Interviewer: A tryptophan sits on one helix of our target, a bacterial PadR family transcriptional regulator, and a 93-residue minibinder lies against it.

The target: MQQKSKRQLLAGESRGSCVDYSIMEYREMRPPLRGFPVEFAALGFLIEEPMHGYALRARIEDGLGPLWQVASSQLYQVLHRLEEQQCVSKSDEAPSSGPSKKIYRATEEGVKAFWEWAQEPVDTMRNVRVEFAAKLYFLRRLKPSAVSTLIDRQLGALEAIEDRVTSEGRKSSDDPVLNEAWLKFQQATITCFYRWLSAHRTRLSMPKEIEE

The starting binder: DEDEDDEDEEEEEENEERNEKTLKQMNELLKQMVKVADRGDPTEEEVIKLQVSFFDIFFSIPDENDEFWEMFFFLQALLFMIMEELRDQEEAQ

Modelled complex:
């Protein structure tokens, strides 16, 4: 048992590192908040229906709220970036009278970027909980026929992820015993996700409801 | 008299219900893992069921709840031990 290395790690963190998250809790399964491309979540809902920013925030909370909570100011920053990238547009076309409403709409470029993102597997385990789940959410709603392909691509990508983890080895410390333990946890986690995808492939590929 | 607070209270009740369901799933999985570990000689079918249940829980954990994440990581370690035992049995063939 490496009591000294844990104590030393905590002591090293005392220099003003963010104490809100522990290094011990941020392994592959609970990544720091960030790295999820929130722009694609906003695009996915706007592809489904053009809408006001406040309506978009409500849709995000309804559809992805357990996985991702977004503040209004955050969302408008996202929409501003998407507009700068020409992935959304604002419509000021109100009726000939009265104040205009800002209706956001995915552009052709935004739609293309969204579908390129949604159909690609994630390439690290850090992106499984939120990003992969978001891809599944949108594909099941907007393009169910693509779900089995995404799952098959993701299963294939896990082999490459495992090879990279094994060949690079995670150098999180100068303690080779701890580094090996981390590698084994990463490999076990990849195996569990592989089994989960395989077990749920058929169910996730079925449309939510089939009209009879 | 606190009628504006109903919306916040309703959201908190829904969150607590989800958390209670997730905690029940975690406890049930723990019981299953302990049973398999105590008996020894896990089968591949048993291990796959544990792996799938483990990842079902992964997608249900409230993001900001440290206690749920600590319990989840404990389950991960126990699952890893069971997976290693299965691998050791297969290599001993």
């Amino acid at each position: 048992m490496q009591q000294k290395s844990k104590r030393q790690l905590l002591a090293g963190e005392s220099r003003g590192s963010c104490v809100d998250y522990s290094i011990m809790e941020y392994r592959e399964m609970r990544p720091p908040l960030r790295g999820f491309p929130v722009e694609f979540a906003a695009l996915g809902f706007l592809i489904e229906e053009p809408m006001h920013g406040y309506a978009l925030r409500a849709r995000i909370e309804d559809g992805l709220g357990p996985l991702w909570q977004v503040a209004s100011s955050q969302l408008y920053q996202v929409l501003h970036r998407l507009e700068e990238q020409q992935c959304v547009s604002k419509s000021d076309e109100a009726p000939s009278s009265g104040p205009s409403k800002k209706i956001y709409r995915a552009t052709e470029e935004g739609v293309k970027a969204f579908w390129e993102w949604a159909q690609e597997p994630v390439d690290t385990m850090r992106n499984v909980r939120v990003e992969f789940a978001a891809k599944l959410y949108f594909l099941r709603r907007l393009k169910p026929s693509a779900v089995s392909t995404l799952i098959d691509r993701q299963l294939g990508a896990l082999e490459a992820i495992e090879d990279r983890v094994t060949s690079e080895g995670r150098k999180s410390s100068d303690d080779p015993v701890l580094n090996e333990a981390w590698l084994k946890f990463q490999q076990a986690t990849i195996t569990c996700f592989y089994r989960w995808l395989s077990a749920h492939r058929t169910r996730l590929s079925m449309p939510k409801e089939i009209e009879e | 008299d606190e009628d504006e607070d109903d919306e916040d209270e309703e959201e908190e009740e829904e969150n607590e219900e989800r958390n209670e369901k997730t905690l029940k799933q975690m406890n049930e999985l723990l019981k299953q893992m302990v049973k398999v570990a105590d008996r020894g000689d896990p089968t591949e079918e048993e291990v796959i069921k544990l792996q799938v249940s483990f990842f079902d829980i992964f997608f249900s954990i409230p993001d900001e709840n440290d206690e749920f994440w600590e319990m989840f990581f404990f389950l991960q370690a126990l699952l890893f031990m069971i997976m290693e035992e299965l691998r050791d049995q297969e290599e001993a063939q």

How should we read what follows?

Designer: However plausible, these structures and binding effects are predictions, not measurements. Each trial makes swaps in the incumbent, the best binder so far.

Interviewer: Take F55M and F73R. The binder's Phe55, on helix 2, rests against target Val128, Cys192, Phe193 and Trp196, while Phe73, on helix 3, touches Met29. Do they improve or worsen binding?

Designer: They improve predicted binding, and both carry forward. Met55 keeps all those partners except Val128, while Arg73 has no steady contact. Flexible methionine may fit this hydrophobic patch more comfortably, but neither swap is isolated.

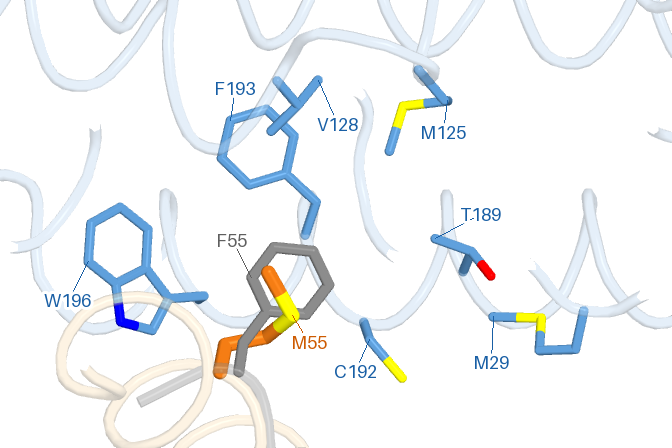
F55M near target Cys192, Phe193 and Trp196, with the old side chain gray, the new orange and target residues blue. Each close-up shows one of several predicted models, with close polar atoms joined by dashes; only those that persist from model to model count as bonds in the text.

Interviewer: Binder Ile48 leans on target Arg195, Met55 fills that patch, and the backbone of loop residue Ile61 hydrogen-bonds to Arg129. Is an I48E, M55Q, I61L variant worth synthesizing?

Designer: No, it is predicted to bind far worse. No reliable placement emerges. Two hydrophobic contacts turn polar, which is a plausible cause.

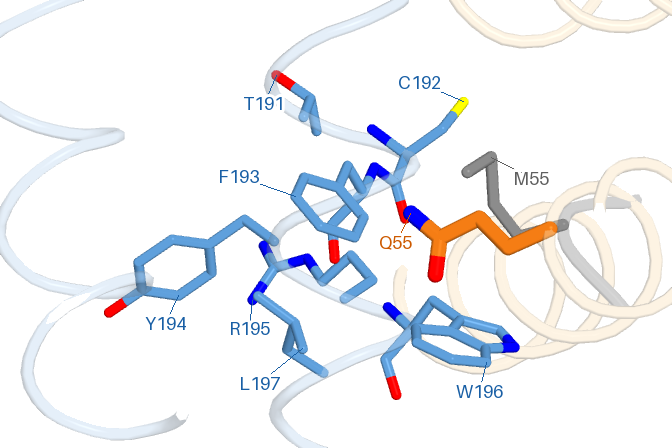
M55Q overlaid on the earlier pose, by target Cys192, Phe193 and Trp196.

Interviewer: Do Q51W, M55R and D63E push affinity up or down? Binder Gln51 touches target Cys192 and Arg195, Met55 covers Trp196, and Asp63 meets Pro66, Leu67 and Arg129.

Designer: Far down, in the prediction. The model cannot place this binder confidently either. Burying a charge at 55 could be costly, as could tryptophan's bulk at 51.

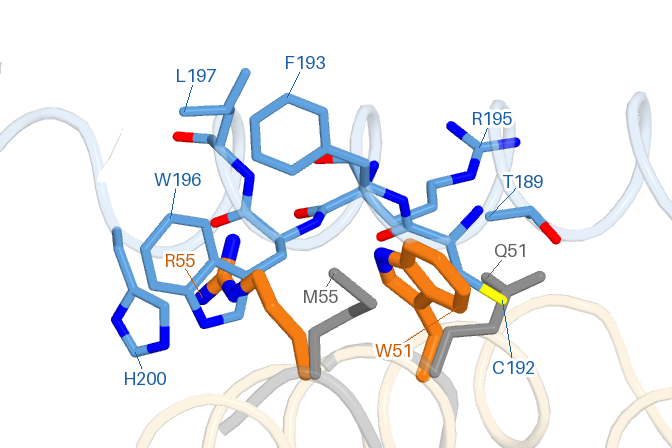
Q51W and M55R overlaid on the earlier pose, near target Cys192, Arg195 and Trp196.

Interviewer: With N15R, D38N and E85M, at binder positions lacking steady target contact, is binding tightened or loosened?

Designer: Tightened, the model says, and all three join the incumbent. On helix 1, Arg15 and the existing Arg18 now form salt bridges with target Glu61, and Arg18 also touches Pro66. Asn38 and Met85 stay uninvolved, so charge pairing is the likeliest explanation.

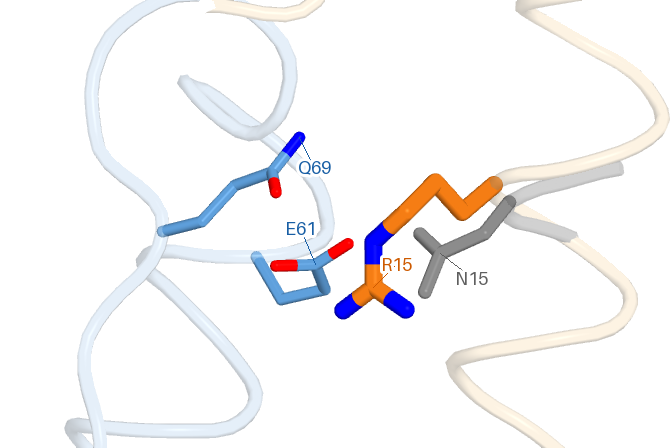
N15R near target Glu61 and Gln69, with the old binder overlaid on the new pose.

Interviewer: Binder Pro62 grazes target Pro66 and Arg129, Asp66 pairs with Arg30, and Arg73 now rests on Tyr26. After P62E, D66S and R73E, does binding go down?

Designer: Yes, predicted binding falls sharply. The binder shifts: Glu62 meets Pro66, while Ser66 and Glu73 merely brush Lys6. Losing the salt bridges to Arg30 and Glu61 probably outweighs a new one to Lys184.

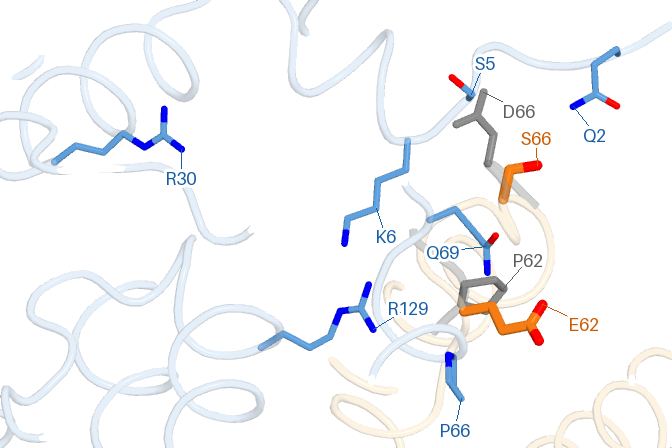
D66S and P62E among target Lys6, Arg30, Pro66 and Arg129.

Interviewer: Do R15Q, D66G and L79F improve or worsen binding? Binder Arg15 and Asp66 pair with target Glu61 and Arg30, and Leu79 skims Cys192.

Designer: They worsen predicted binding greatly. The pose becomes uncertain. Two salt bridges lose their charged partners, and glycine may loosen helix 3.

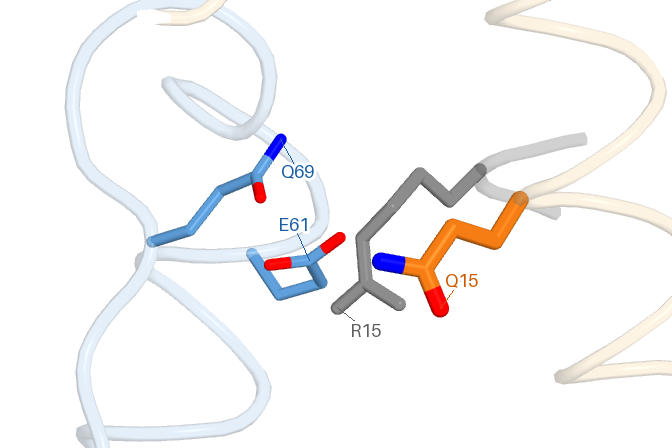
R15Q overlaid on the earlier pose, near target Glu61 and Gln69.

Interviewer: Binder Gln51 lies against target Cys192 and Arg195, Phe59 against Val128, Arg129, Ala133 and Trp196, and Met83 against Ala188 and Thr191. Is Q51E, F59L, M83A worth making?

Designer: No, its predicted binding is much weaker. There is no dependable pose to inspect, but shrinking two hydrophobic side chains could leave gaps.

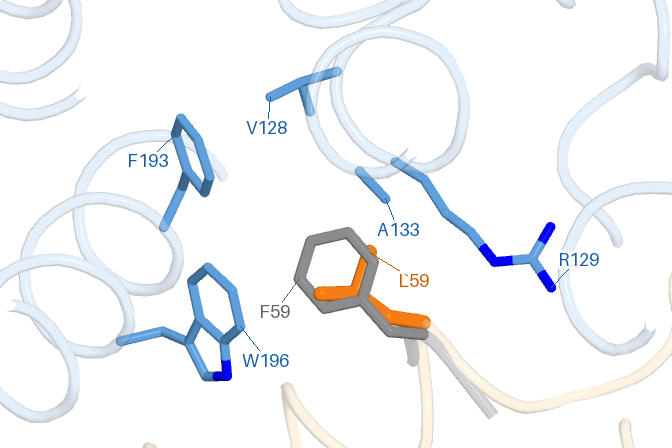
F59L beside target Val128, Arg129, Ala133 and Trp196.

Interviewer: Binder Asp63 makes a backbone hydrogen bond with target Arg30, and Phe80 covers Phe185 and Ala188. Do D63W and F80E move affinity up or down?

Designer: Steeply down, as modelled. Trp63 keeps that bond and reaches Leu33, while Glu80 retains both neighbours. A carboxylate probably suits that nonpolar surface poorly. Binder Arg18 also loses Glu61, and Trp69 loses Met29.

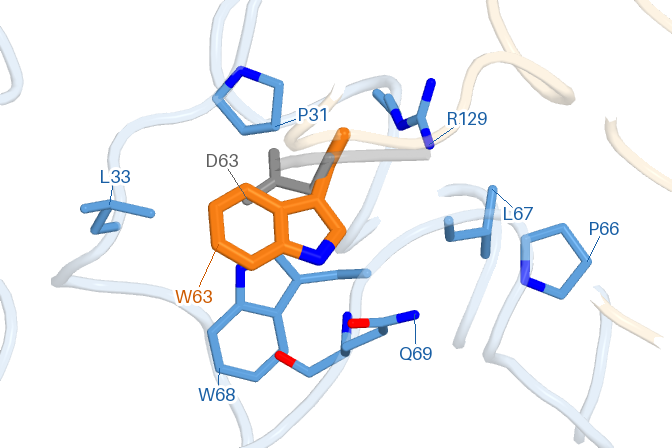
D63W near target Leu33, Pro66 and Arg129.

Interviewer: Do E11P, Q51N and F80Y tighten or loosen binding? Binder Glu11 touches target Glu61, Gln51 touches Cys192 and Arg195, and Phe80 touches Phe185 and Ala188.

Designer: Seemingly neither: the prediction is about level, so the incumbent stays. Asn51 adds a hydrogen bond to Arg195, and Tyr80 bonds to Thr189 and reaches Tyr21. Pro11 loses contact and both Glu61 salt bridges vanish, so gains and losses may cancel.

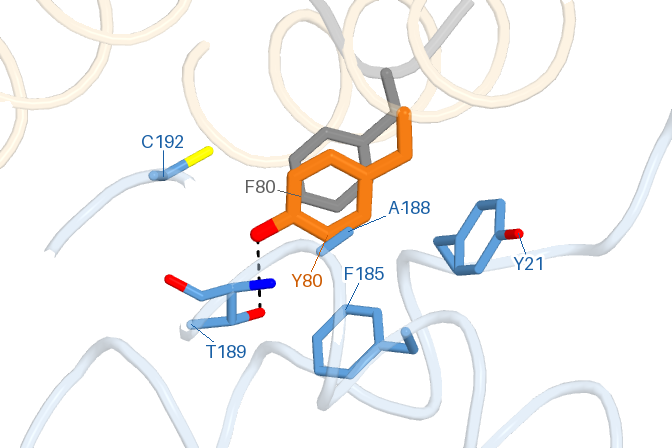
F80Y among target Tyr21, Phe185, Ala188 and Thr189.

Interviewer: Binder Val52 nestles against target Trp196, Ala199 and His200, Phe72 against Met29, and Phe80 against Phe185 and Ala188. Does binding drop after V52I, F72V and F80M?

Designer: Yes, by a large predicted margin. No trustworthy pose appears. Removing two aromatic rings from helix 3 may strip away too much packing.

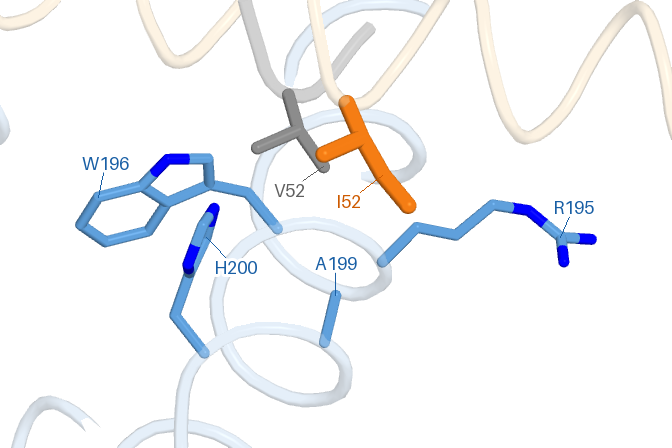
V52I near target Trp196, Ala199 and His200.

Interviewer: Do D5E and F54A help or hurt? Binder Asp5 has no steady partner, and Phe54 spans target Met29 and Cys192.

Designer: They hurt predicted binding badly. Neither new residue holds a contact, the pose shifts, and binder Phe58 loses Met29 too. The missing ring is the likelier cause, since it links two parts of the site.

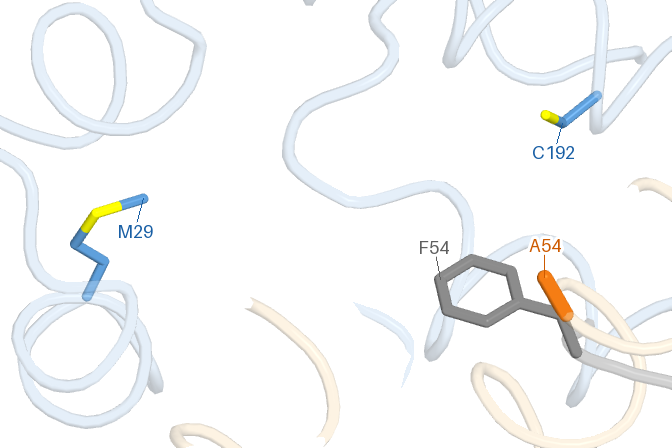
F54A with target Met29 and Cys192.

Interviewer: Binder Met55 meets target Cys192, Phe193 and Trp196, Ile61 bonds to Arg129, and Arg73 touches Tyr26. Is M55F, I61L, R73F worth synthesizing?

Designer: No, it is expected to bind far worse. Phe55 regains Val128, Leu61 keeps the backbone bond, and Phe73 finds no steady partner. Binder Phe58 and Trp69 lose Met29, and Arg15 loses Glu61. This fits the earlier preference for Met55 with Arg73, though I61L clouds the comparison.

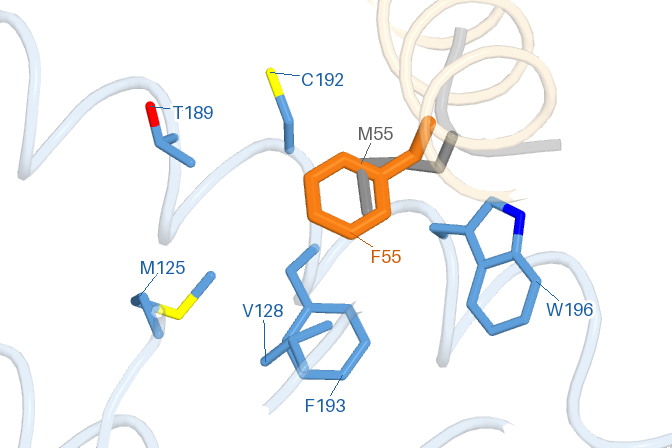
M55F among target Val128, Cys192, Phe193 and Trp196.

Interviewer: Do R18K and I48L send affinity up or down? Binder Arg18 engages target Glu61 and Pro66, and Ile48 rests on Arg195.

Designer: Far down, by prediction. Leu48 keeps its contact, but Lys18 only grazes Asp62, and binder Asp63 loses its bond to Arg30. Arginine's reach and broad charged tip may matter beyond charge alone.

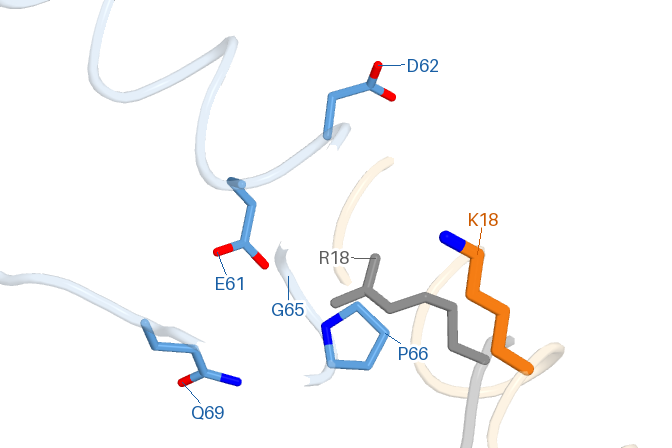
R18K near target Glu61, Asp62 and Pro66.

Interviewer: Binder Glu11 touches target Glu61, while Phe58 lies against Met29 and Arg129, bonding to the latter through its backbone. With E11Q and F58Y, is binding tightened or loosened?

Designer: Tightened, as computed, and both enter the incumbent. Tyr58 keeps those contacts and adds a hydrogen bond to Met29's backbone. Gln11 just brushes Ala58, and removes a negative charge near Glu61. Either change could help.

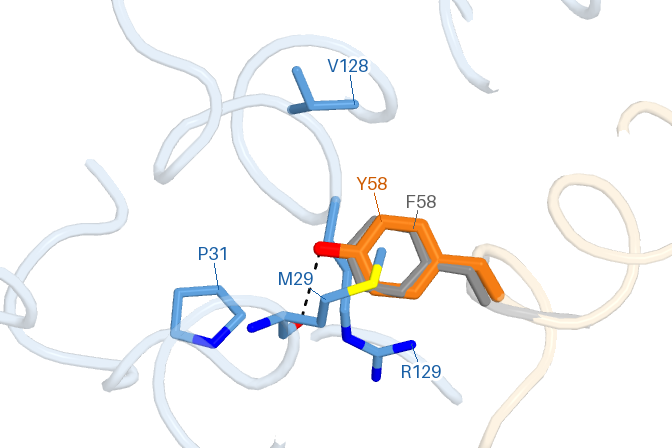
F58Y beside target Met29, Pro31 and Arg129.

Interviewer: Binder Val52 contacts target Arg195, Trp196, Ala199 and His200, Arg73 grazes Tyr26, and Phe80 covers Phe185 and Ala188. After V52I, R73Y and F80I, does binding go down?

Designer: Yes, predicted binding declines. Both isoleucines keep the same partners, and Tyr73 only skims the stretch from Tyr26 to Arg30. Binder Glu44 and Gln51 lose Arg195, and Phe54 loses Met29, suggesting a subtly altered fit.

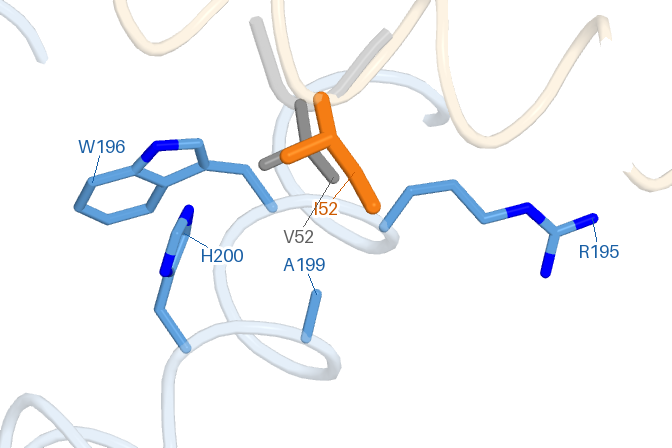
V52I beside target Arg195, Trp196, Ala199 and His200.

Interviewer: Which design comes out best?

Designer: The one carrying E11Q, N15R, D38N, F55M, F58Y, F73R and E85M. Its predicted binding is far better than the start's, with a confidently modelled interface.

Its sequence: DEDEDDEDEEQEEEREERNEKTLKQMNELLKQMVKVANRGDPTEEEVIKLQVSFMDIYFSIPDENDEFWEMFRFLQALLFMIMEMLRDQEEAQ

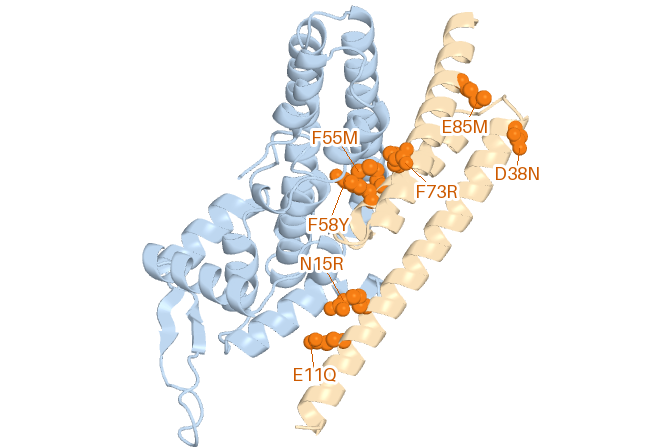
The final complex, with the target pale blue, the binder pale orange and changed side chains as orange spheres.

Interviewer: What does this target want from a binder?

Designer: The predictions favor a hydrophobic centre: binder Val52, Met55 and Phe59 around target Trp196, with Asp56 hydrogen-bonding to it and His200. They favor aromatics at binder 54, 58, 69 and 72 around target Met29, and a ring at 80 over Phe185.

At the rim, they favor opposite charges: binder Arg15 and Arg18 for target Glu61, Glu44 for Arg195, Asp63 for Arg129, and Asp66 for Arg30. Designs fare poorly with polar residues at 55, charge at 80, smaller side chains at 54, 59 or 72, or lysine at 18. Since swaps come in groups, each single-position preference remains an inference.